Researcher: The target is Cache domain-containing protein, with the sequence: MADLVQPRLLDYILQDMSARFDHALLNIGGELIHYPIHNTIFSSQSVRKYVYVTETQAVGKQILGSSLMDKDGNTLANQGLNVIKNDKGFLIGFEISVRLEATTNV

The starting minibinder is: GEKIVIEPPKVSFYQGLFPKAPKLVDDPRFLEKLAEFARKNPGEYGQIGASDEEIDAFLDENLAELEAELAQ

Co-folded model of the target and the binder:
Amino acid sequence: MADLVQPRLLDYILQDMSARFDHALLNIGGELIHYPIHNTIFSSQSVRKYVYVTETQAVGKQILGSSLMDKDGNTLANQGLNVIKNDKGFLIGFEISVRLEATTNV
Amino acid sequence: GEKIVIEPPKVSFYQGLFPKAPKLVDDPRFLEKLAEFARKNPGEYGQIGASDEEIDAFLDENLAELEAELAQ
Repeated sequence: MADLVQPRLLDYILQDMSARFDHALLNIGGELIHYPIHNTIFSSQSVRKYVYVTETQAVGKQILGSSLMDKDGNTLANQGLNVIKNDKGFLIGFEISVRLEATTNV
Repeated sequence: GEKIVIEPPKVSFYQGLFPKAPKLVDDPRFLEKLAEFARKNPGEYGQIGASDEEIDAFLDENLAELEAELAQ
């Protein structure tokens, strides 16, 4: 039963999910601004997607949220925020994990 | 039986002194250390719950480690 799902399948699921995340939309001052995925980090059974707003971008504006989007413009993940951007870098990361869970209903 | 669980995304964010070492945000080793630091210091809505001094010390320490490795 525990041997039905092999670790490779989880790796493939993570890779497929990672490939779906094309870019981010940041809600800055009420406008949706396109940001590229700055970095992607794979760990055991997880993937992290980073978005980076530089020290000179959006200074003094309110960051109200961040969404991860696919290439067709569908929202795949979303986080509300309430941060005033200062004159330093702003880094946000989304970590998505996959795991196996045993069930009691065979 | 087994099921595959996709957990809700965990979000973390930080706004700080990246101008000292702008290349750190590109370094996977640094990003992993930052993720660990964020997990140890949870705050509201994924904000890292550490003081500016603690964050600055964390950043400075990791810059020194990276520079030491590059000197090899």

Modeller: All structures and binding changes here are computed predictions, not measurements.

Researcher: With the best design so far as the reference, initially the starting one, would binder replacements V5→F and S12→M be expected to raise or lower binding?

Modeller: Neither; predicted binding is about the same. F5 lies against target R99 and E101 as valine does, and M12 keeps the backbone hydrogen bond to target G93. The larger side chains find no new partners.

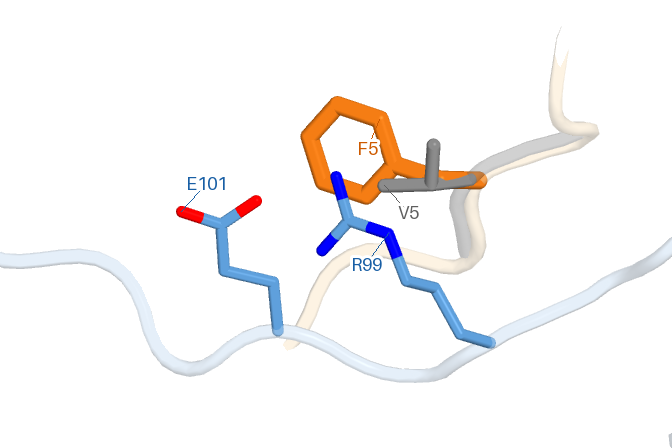
V5→F beside target R99 and E101, with the old side chain gray, the new one orange and target residues blue. Only one of the repeated predictions is pictured each time, with dashes for its possible hydrogen bonds; some don't hold up in repeat predictions, and the text doesn't count them.

Researcher: Rate K3→L: helps, hurts, or neutral?

Modeller: Neutral, as modelled. Leucine gives up lysine's side-chain contact with target E101 but keeps the backbone bond to it and still touches target T103. The positive charge seems dispensable.

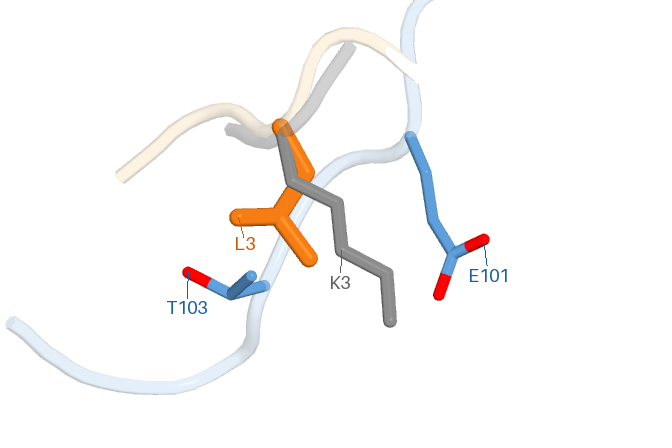
K3→L with target E101 and T103.

Researcher: Does Y14→W make this a better binder?

Modeller: No, it's predicted to be no different. In the binder's second strand, either residue holds target L91 through a backbone hydrogen bond, and the larger ring adds no contact.

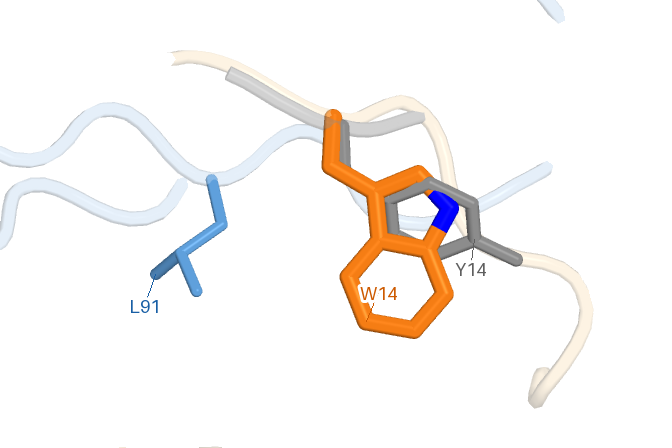
Y14→W beside target L91.

Researcher: Where does the E7→L mutant stand relative to the reference?

Modeller: Level in predicted binding. This loop residue loses its salt bridge to target R99, but leucine rests against target S97 and R99 and keeps the backbone bond to S97. That packing may offset the lost charge pair.

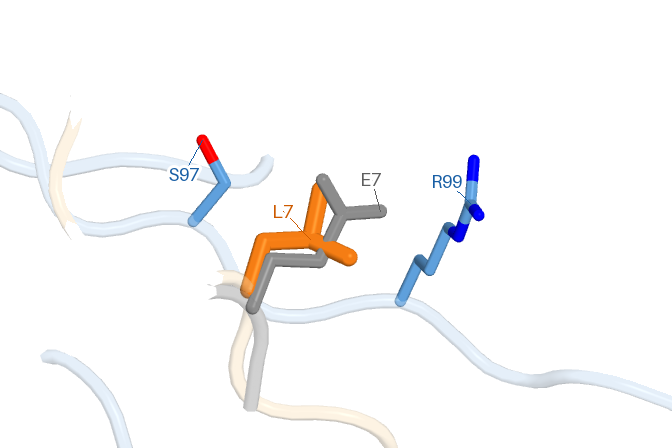
E7→L with target S97 and R99.

Researcher: Would V5→L be expected to raise or lower binding?

Modeller: Neither, by the prediction. Leucine reproduces valine's first-strand contacts with target R99 and E101, including the backbone bond to R99, so its extra length reaches nothing new.

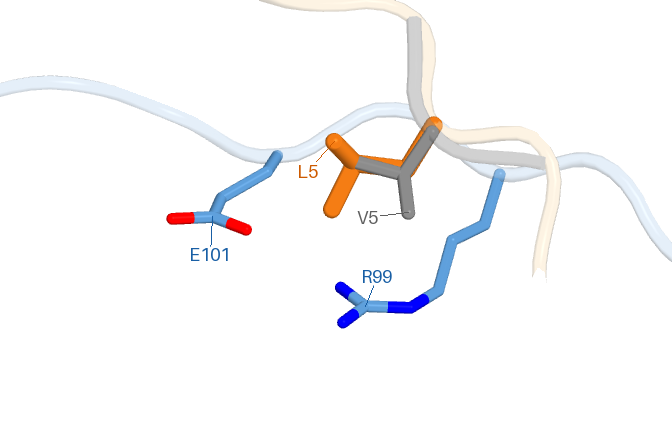
V5→L beside target R99 and E101.

Researcher: How do you rate P9→K with Q15→H?

Modeller: Neutral in the prediction. Loop position 9 leaves target I96 and takes over binder K10's backbone bond to target E95. H15 loses glutamine's hydrogen bonds to the backbone of target I84 and N86, only grazing G89 and F90. Binder D56 gains a salt bridge to target K88, so gains and losses may balance.

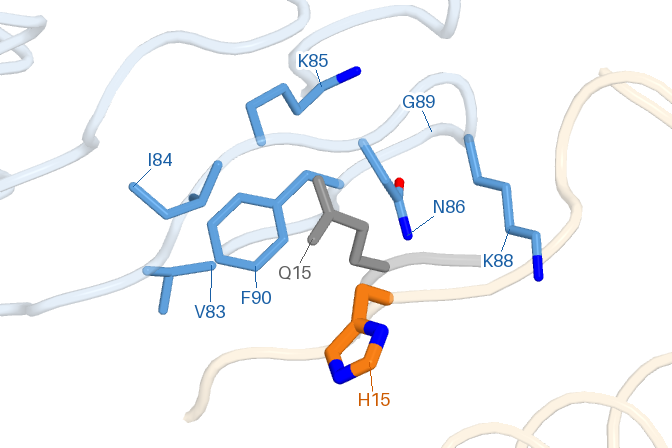
Q15→H among target I84, K85, N86, G89 and F90.

Researcher: Does G1→S make a better binder?

Modeller: No, computed binding is much the same. Serine keeps the backbone bond to target T103 and adds hydrogen bonds to T103 and N105. At a chain end, such bonds may offer little over bonds to water.

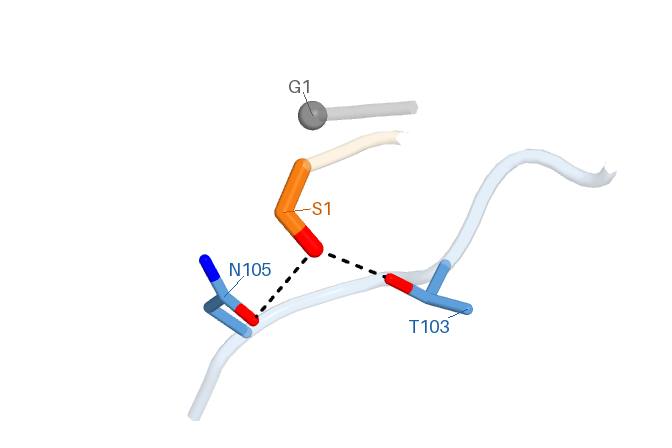
G1→S with target T103 and N105.

Researcher: Where does the L17→K mutant stand?

Modeller: Level with the reference, as modelled. At the end of the second strand, leucine leans on target K88, whereas the like-charged lysine hardly meets it. Binder K3 also gains a salt bridge to target E101, so the weakened contact may be either minor or compensated.

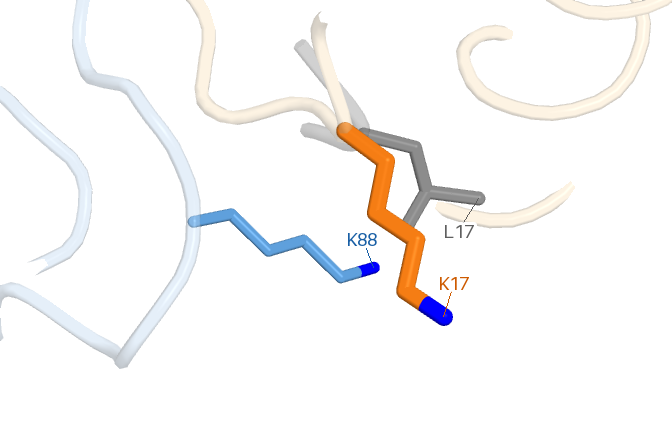
L17→K beside target K88.

Researcher: Should V11→S raise or lower binding?

Modeller: It is expected to do neither. Serine retains valine's second-strand contacts with target Q79 and F94 and hydrogen-bonds to Q79, perhaps making up for its smaller nonpolar surface.

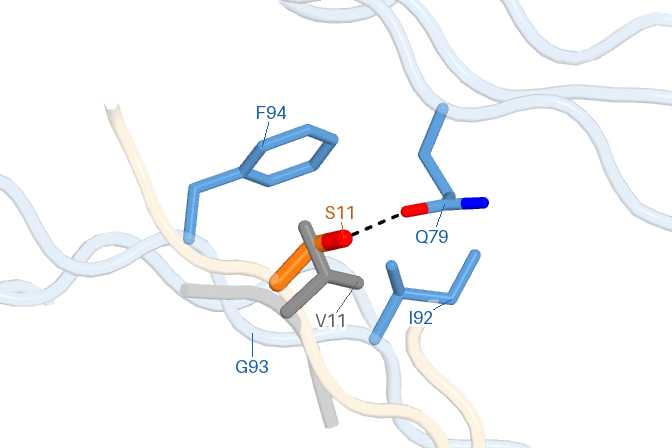
V11→S with target Q79, I92, G93 and F94.

Researcher: Rate F18→I with E32→T: helps, hurts, or neutral?

Modeller: Neutral for predicted binding. In the loop, F18 touches target G89, while I18 also reaches Y52 and E55. In the binder's second helix, T32 trades a salt bridge with target R48 for a hydrogen bond. The effects could cancel, or both be small.

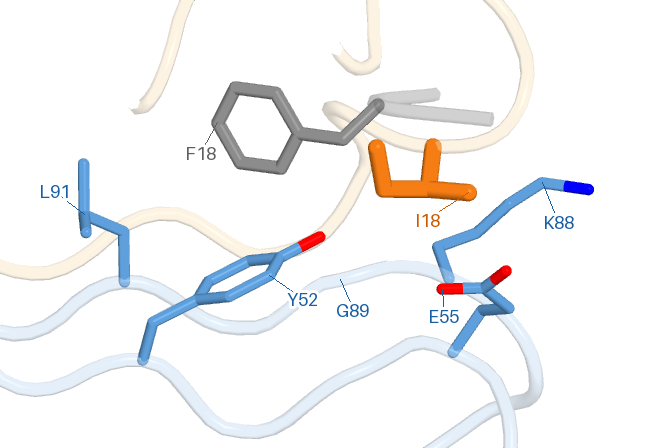
F18→I near target Y52, E55 and G89.

Researcher: Does E2→Y improve the binder?

Modeller: No, it's modelled as about equal. Glutamate touches target M1 and A2 and hydrogen-bonds to the backbone of target V5. Tyrosine instead lies against target L100 and A102, apparently an even exchange.

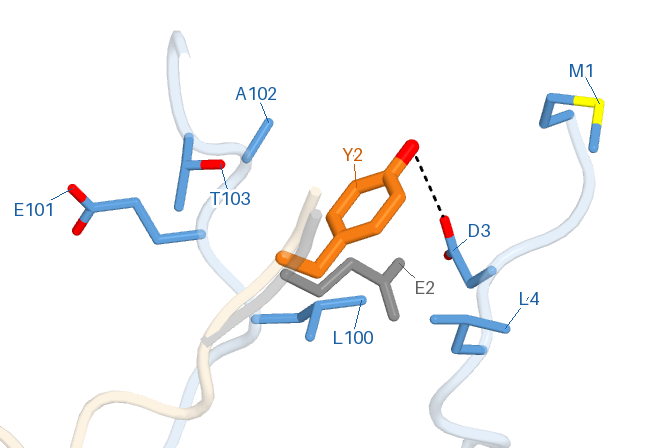
E2→Y near target M1, L100 and A102.

Researcher: Where does the mutant with E2→Q and G49→S stand?

Modeller: Level with the reference in the prediction. Q2 touches target D3 and hydrogen-bonds to the backbone of target L4 and V5, a role much like glutamate's. Binder loop position 49 has no lasting target contact with either residue.

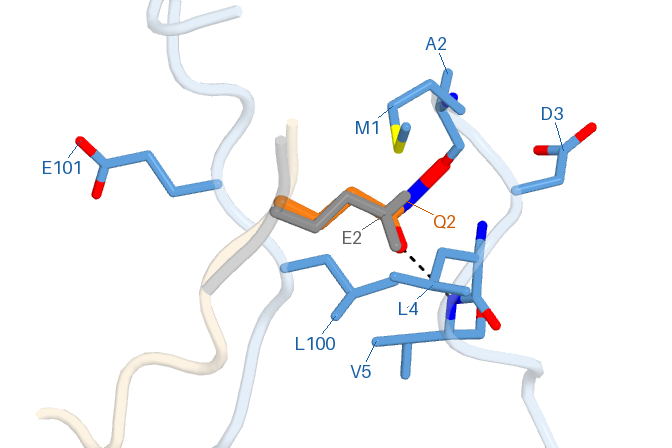
E2→Q with target D3, L4 and V5.

Researcher: Would S12→P raise or lower binding?

Modeller: Neither, as computed. Proline has no amide hydrogen, and the backbone bond to target G93 disappears, as does some packing by binder F13 and Q15. New contacts may compensate, including a backbone bond from binder L17 to target G89 and a salt bridge from binder D56 to target K88.

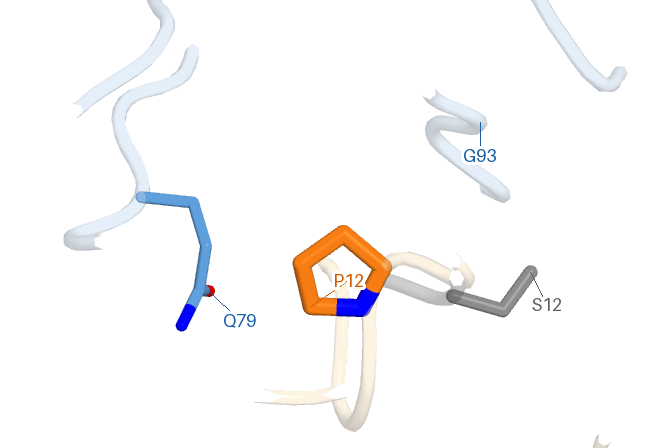
S12→P beside target Q79 and G93.

Researcher: How do you rate F18→S?

Modeller: It helps predicted binding, and this mutant becomes the reference. Serine gives up phenylalanine's contact with target G89 and finds no stable partner. Neighbouring binder L17, however, now settles against target Y52 and G89 and forms a backbone bond with G89. A small residue may give the strand's end room that phenylalanine and isoleucine do not.

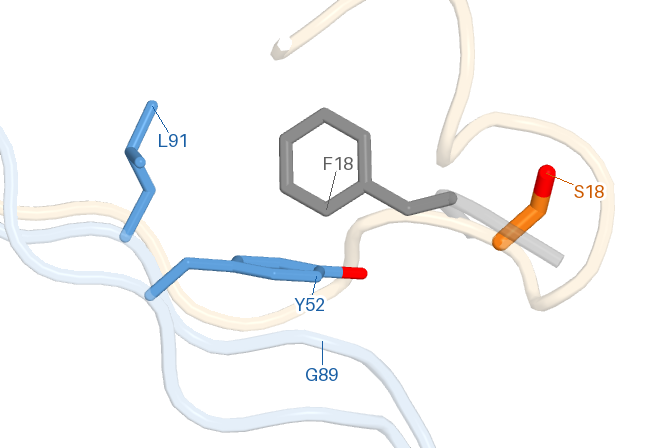
F18→S near target Y52, G89 and L91.

Researcher: Do V5→I and Y14→I together make a better binder?

Modeller: Yes, a far better one in the prediction, and both join S18 in the reference. The backbone bonds to target R99 and L91 persist. Binder positions 3 and 5 lose side-chain contact with target E101, while binder V11 gains target I92. These small shifts don't explain so large a gain. Beta-branched isoleucine suits strands and may steady their pairing, but neither replacement can be credited alone.

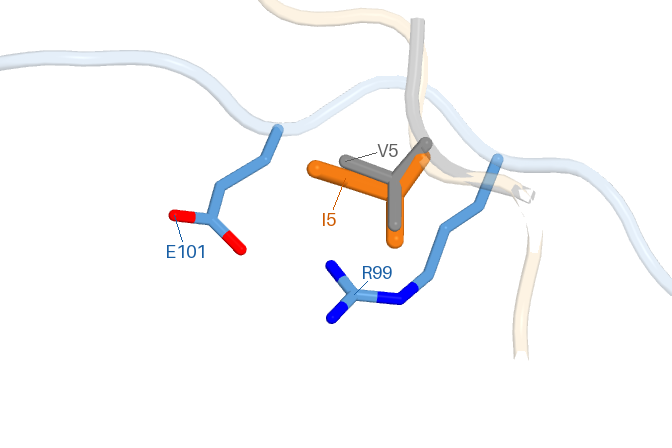
V5→I beside target R99 and E101.

Researcher: Where does the mutant with E2→F and V11→K stand?

Modeller: Far behind the reference in predicted binding, so it is dropped. F2 gains target L100 but loses glutamate's hydrogen bonds to the backbone of target L4 and V5. K11 keeps target Q79 but loses I92 and F94, and binder P9 and L17 lose some packing too. Since earlier replacements at position 2 are tolerated, and serine at 11 keeps the F94 contact, I suspect the long, charged lysine suits that nonpolar patch poorly, though it isn't tested alone.

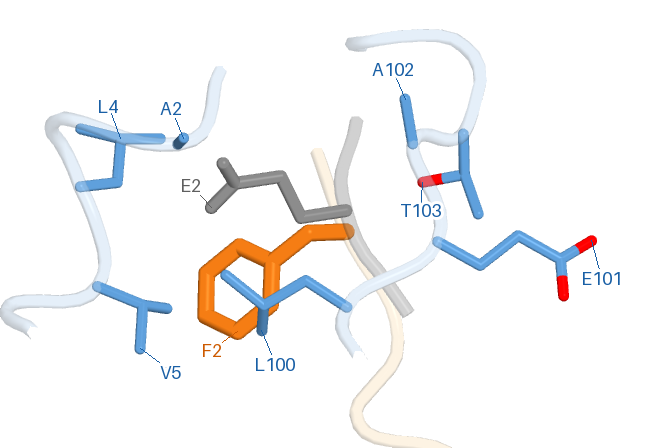
E2→F with target L4, V5 and L100.

Researcher: Would E2→V be expected to raise or lower binding?

Modeller: Neither, as modelled, so the reference stays. Valine touches target M1, L4 and L100. It loses glutamate's hydrogen bonds but also removes a negative charge near target D3, plausibly a fair trade.

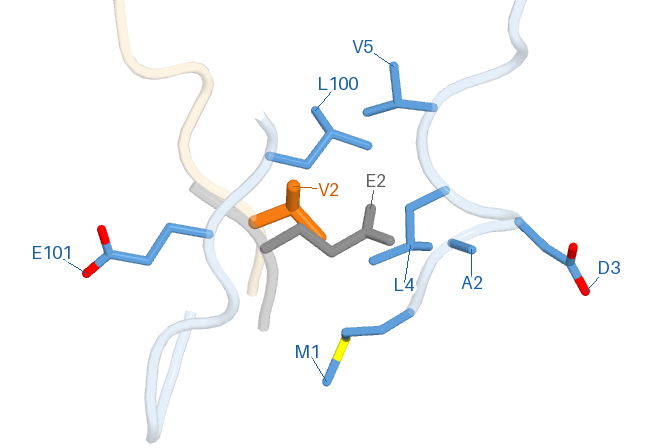
E2→V near target M1, D3, L4 and L100.

Researcher: Rate L31→H: helps, hurts, or neutral?

Modeller: It hurts predicted binding badly and is not kept. From the second helix, leucine nestles against target N39, I41 and Y50. Histidine still touches I41 and Y50, hydrogen-bonds to N39 and reaches target L91, but the backbone's hydrogen bond to target R48 is lost. A polar ring probably fits this largely nonpolar site poorly and is costly to bury.

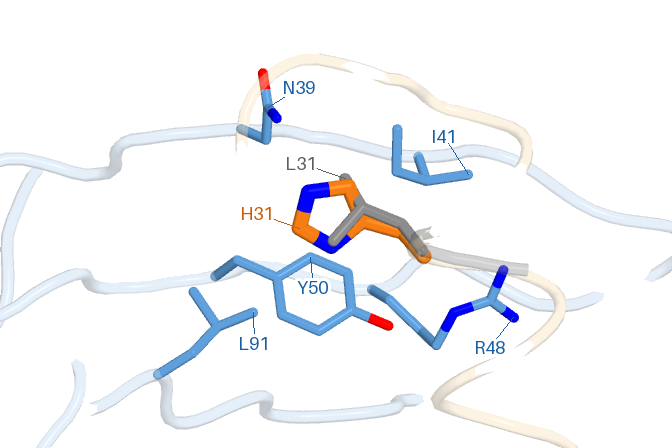
L31→H among target N39, I41, R48, Y50 and L91.

Researcher: Do K3→Q and L17→S make a better binder?

Modeller: No, a worse one by the prediction, and the reference stands. Q3 keeps lysine's contacts and adds packing against target E101. S17 loses leucine's contacts with target Y52, G89 and L91, backbone bond included, and only brushes N86 and K88. Binder P19 also leaves target E55. Position 17 is the likelier cause, though not isolated; the tolerated L17→K comes from a design where leucine lacks those contacts.

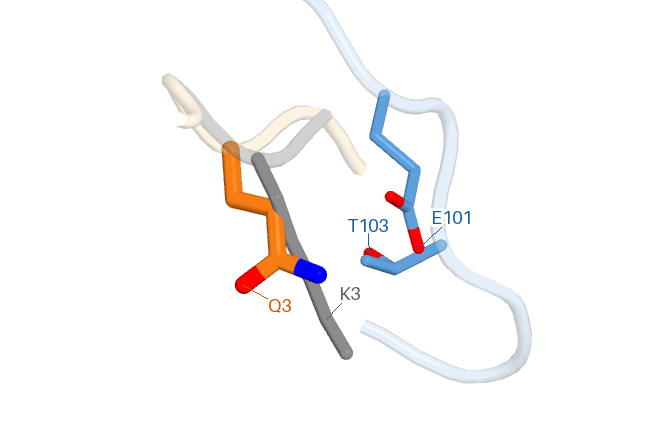
K3→Q with target E101 and T103.

Researcher: Which design is best overall?

Modeller: The one carrying V5→I, Y14→I and F18→S, predicted to bind far better than the start, with a confidently modelled interface: GEKIIIEPPKVSFIQGLSPKAPKLVDDPRFLEKLAEFARKNPGEYGQIGASDEEIDAFLDENLAELEAELAQ

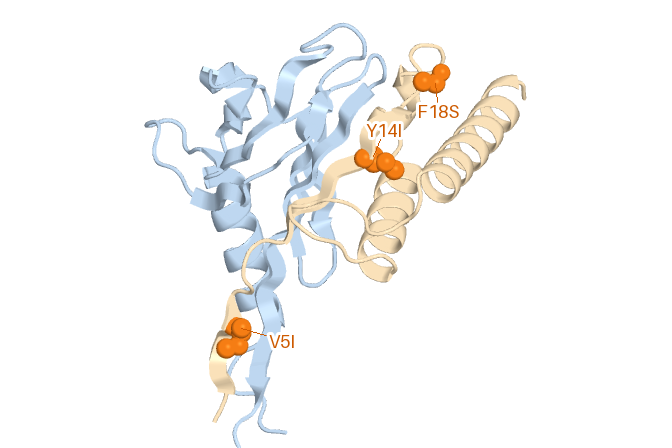
The final complex, with the target pale blue, the binder pale orange and side chains that differ from the start as orange spheres.

Researcher: What does this target want from a binder?

Modeller: The predictions favor binder strands that pair backbone to backbone along target G89 to T103, with isoleucines at binder positions 5 and 14 taken together. Nonpolar side chains line that pairing: binder I4 and I6 meet the target helix bearing L10, I13 and M17, binder V11 meets target I92 and F94, and binder F13 meets target L81, V83, F90 and I92. Positions 4, 6 and 13 are never varied, so their case rests on contacts alone.

They also favor a small residue at binder 18, with leucine at 17 against target Y52 and L91, and leucine at binder 31 against target I41 and Y50. Binder positions 1 to 3 and 7 look tolerant, and extra bulk or hydrogen bonds there bring no predicted gain. The predictions argue against histidine at 31 and, less certainly because those replacements come paired with others, against lysine at 11 or serine at 17.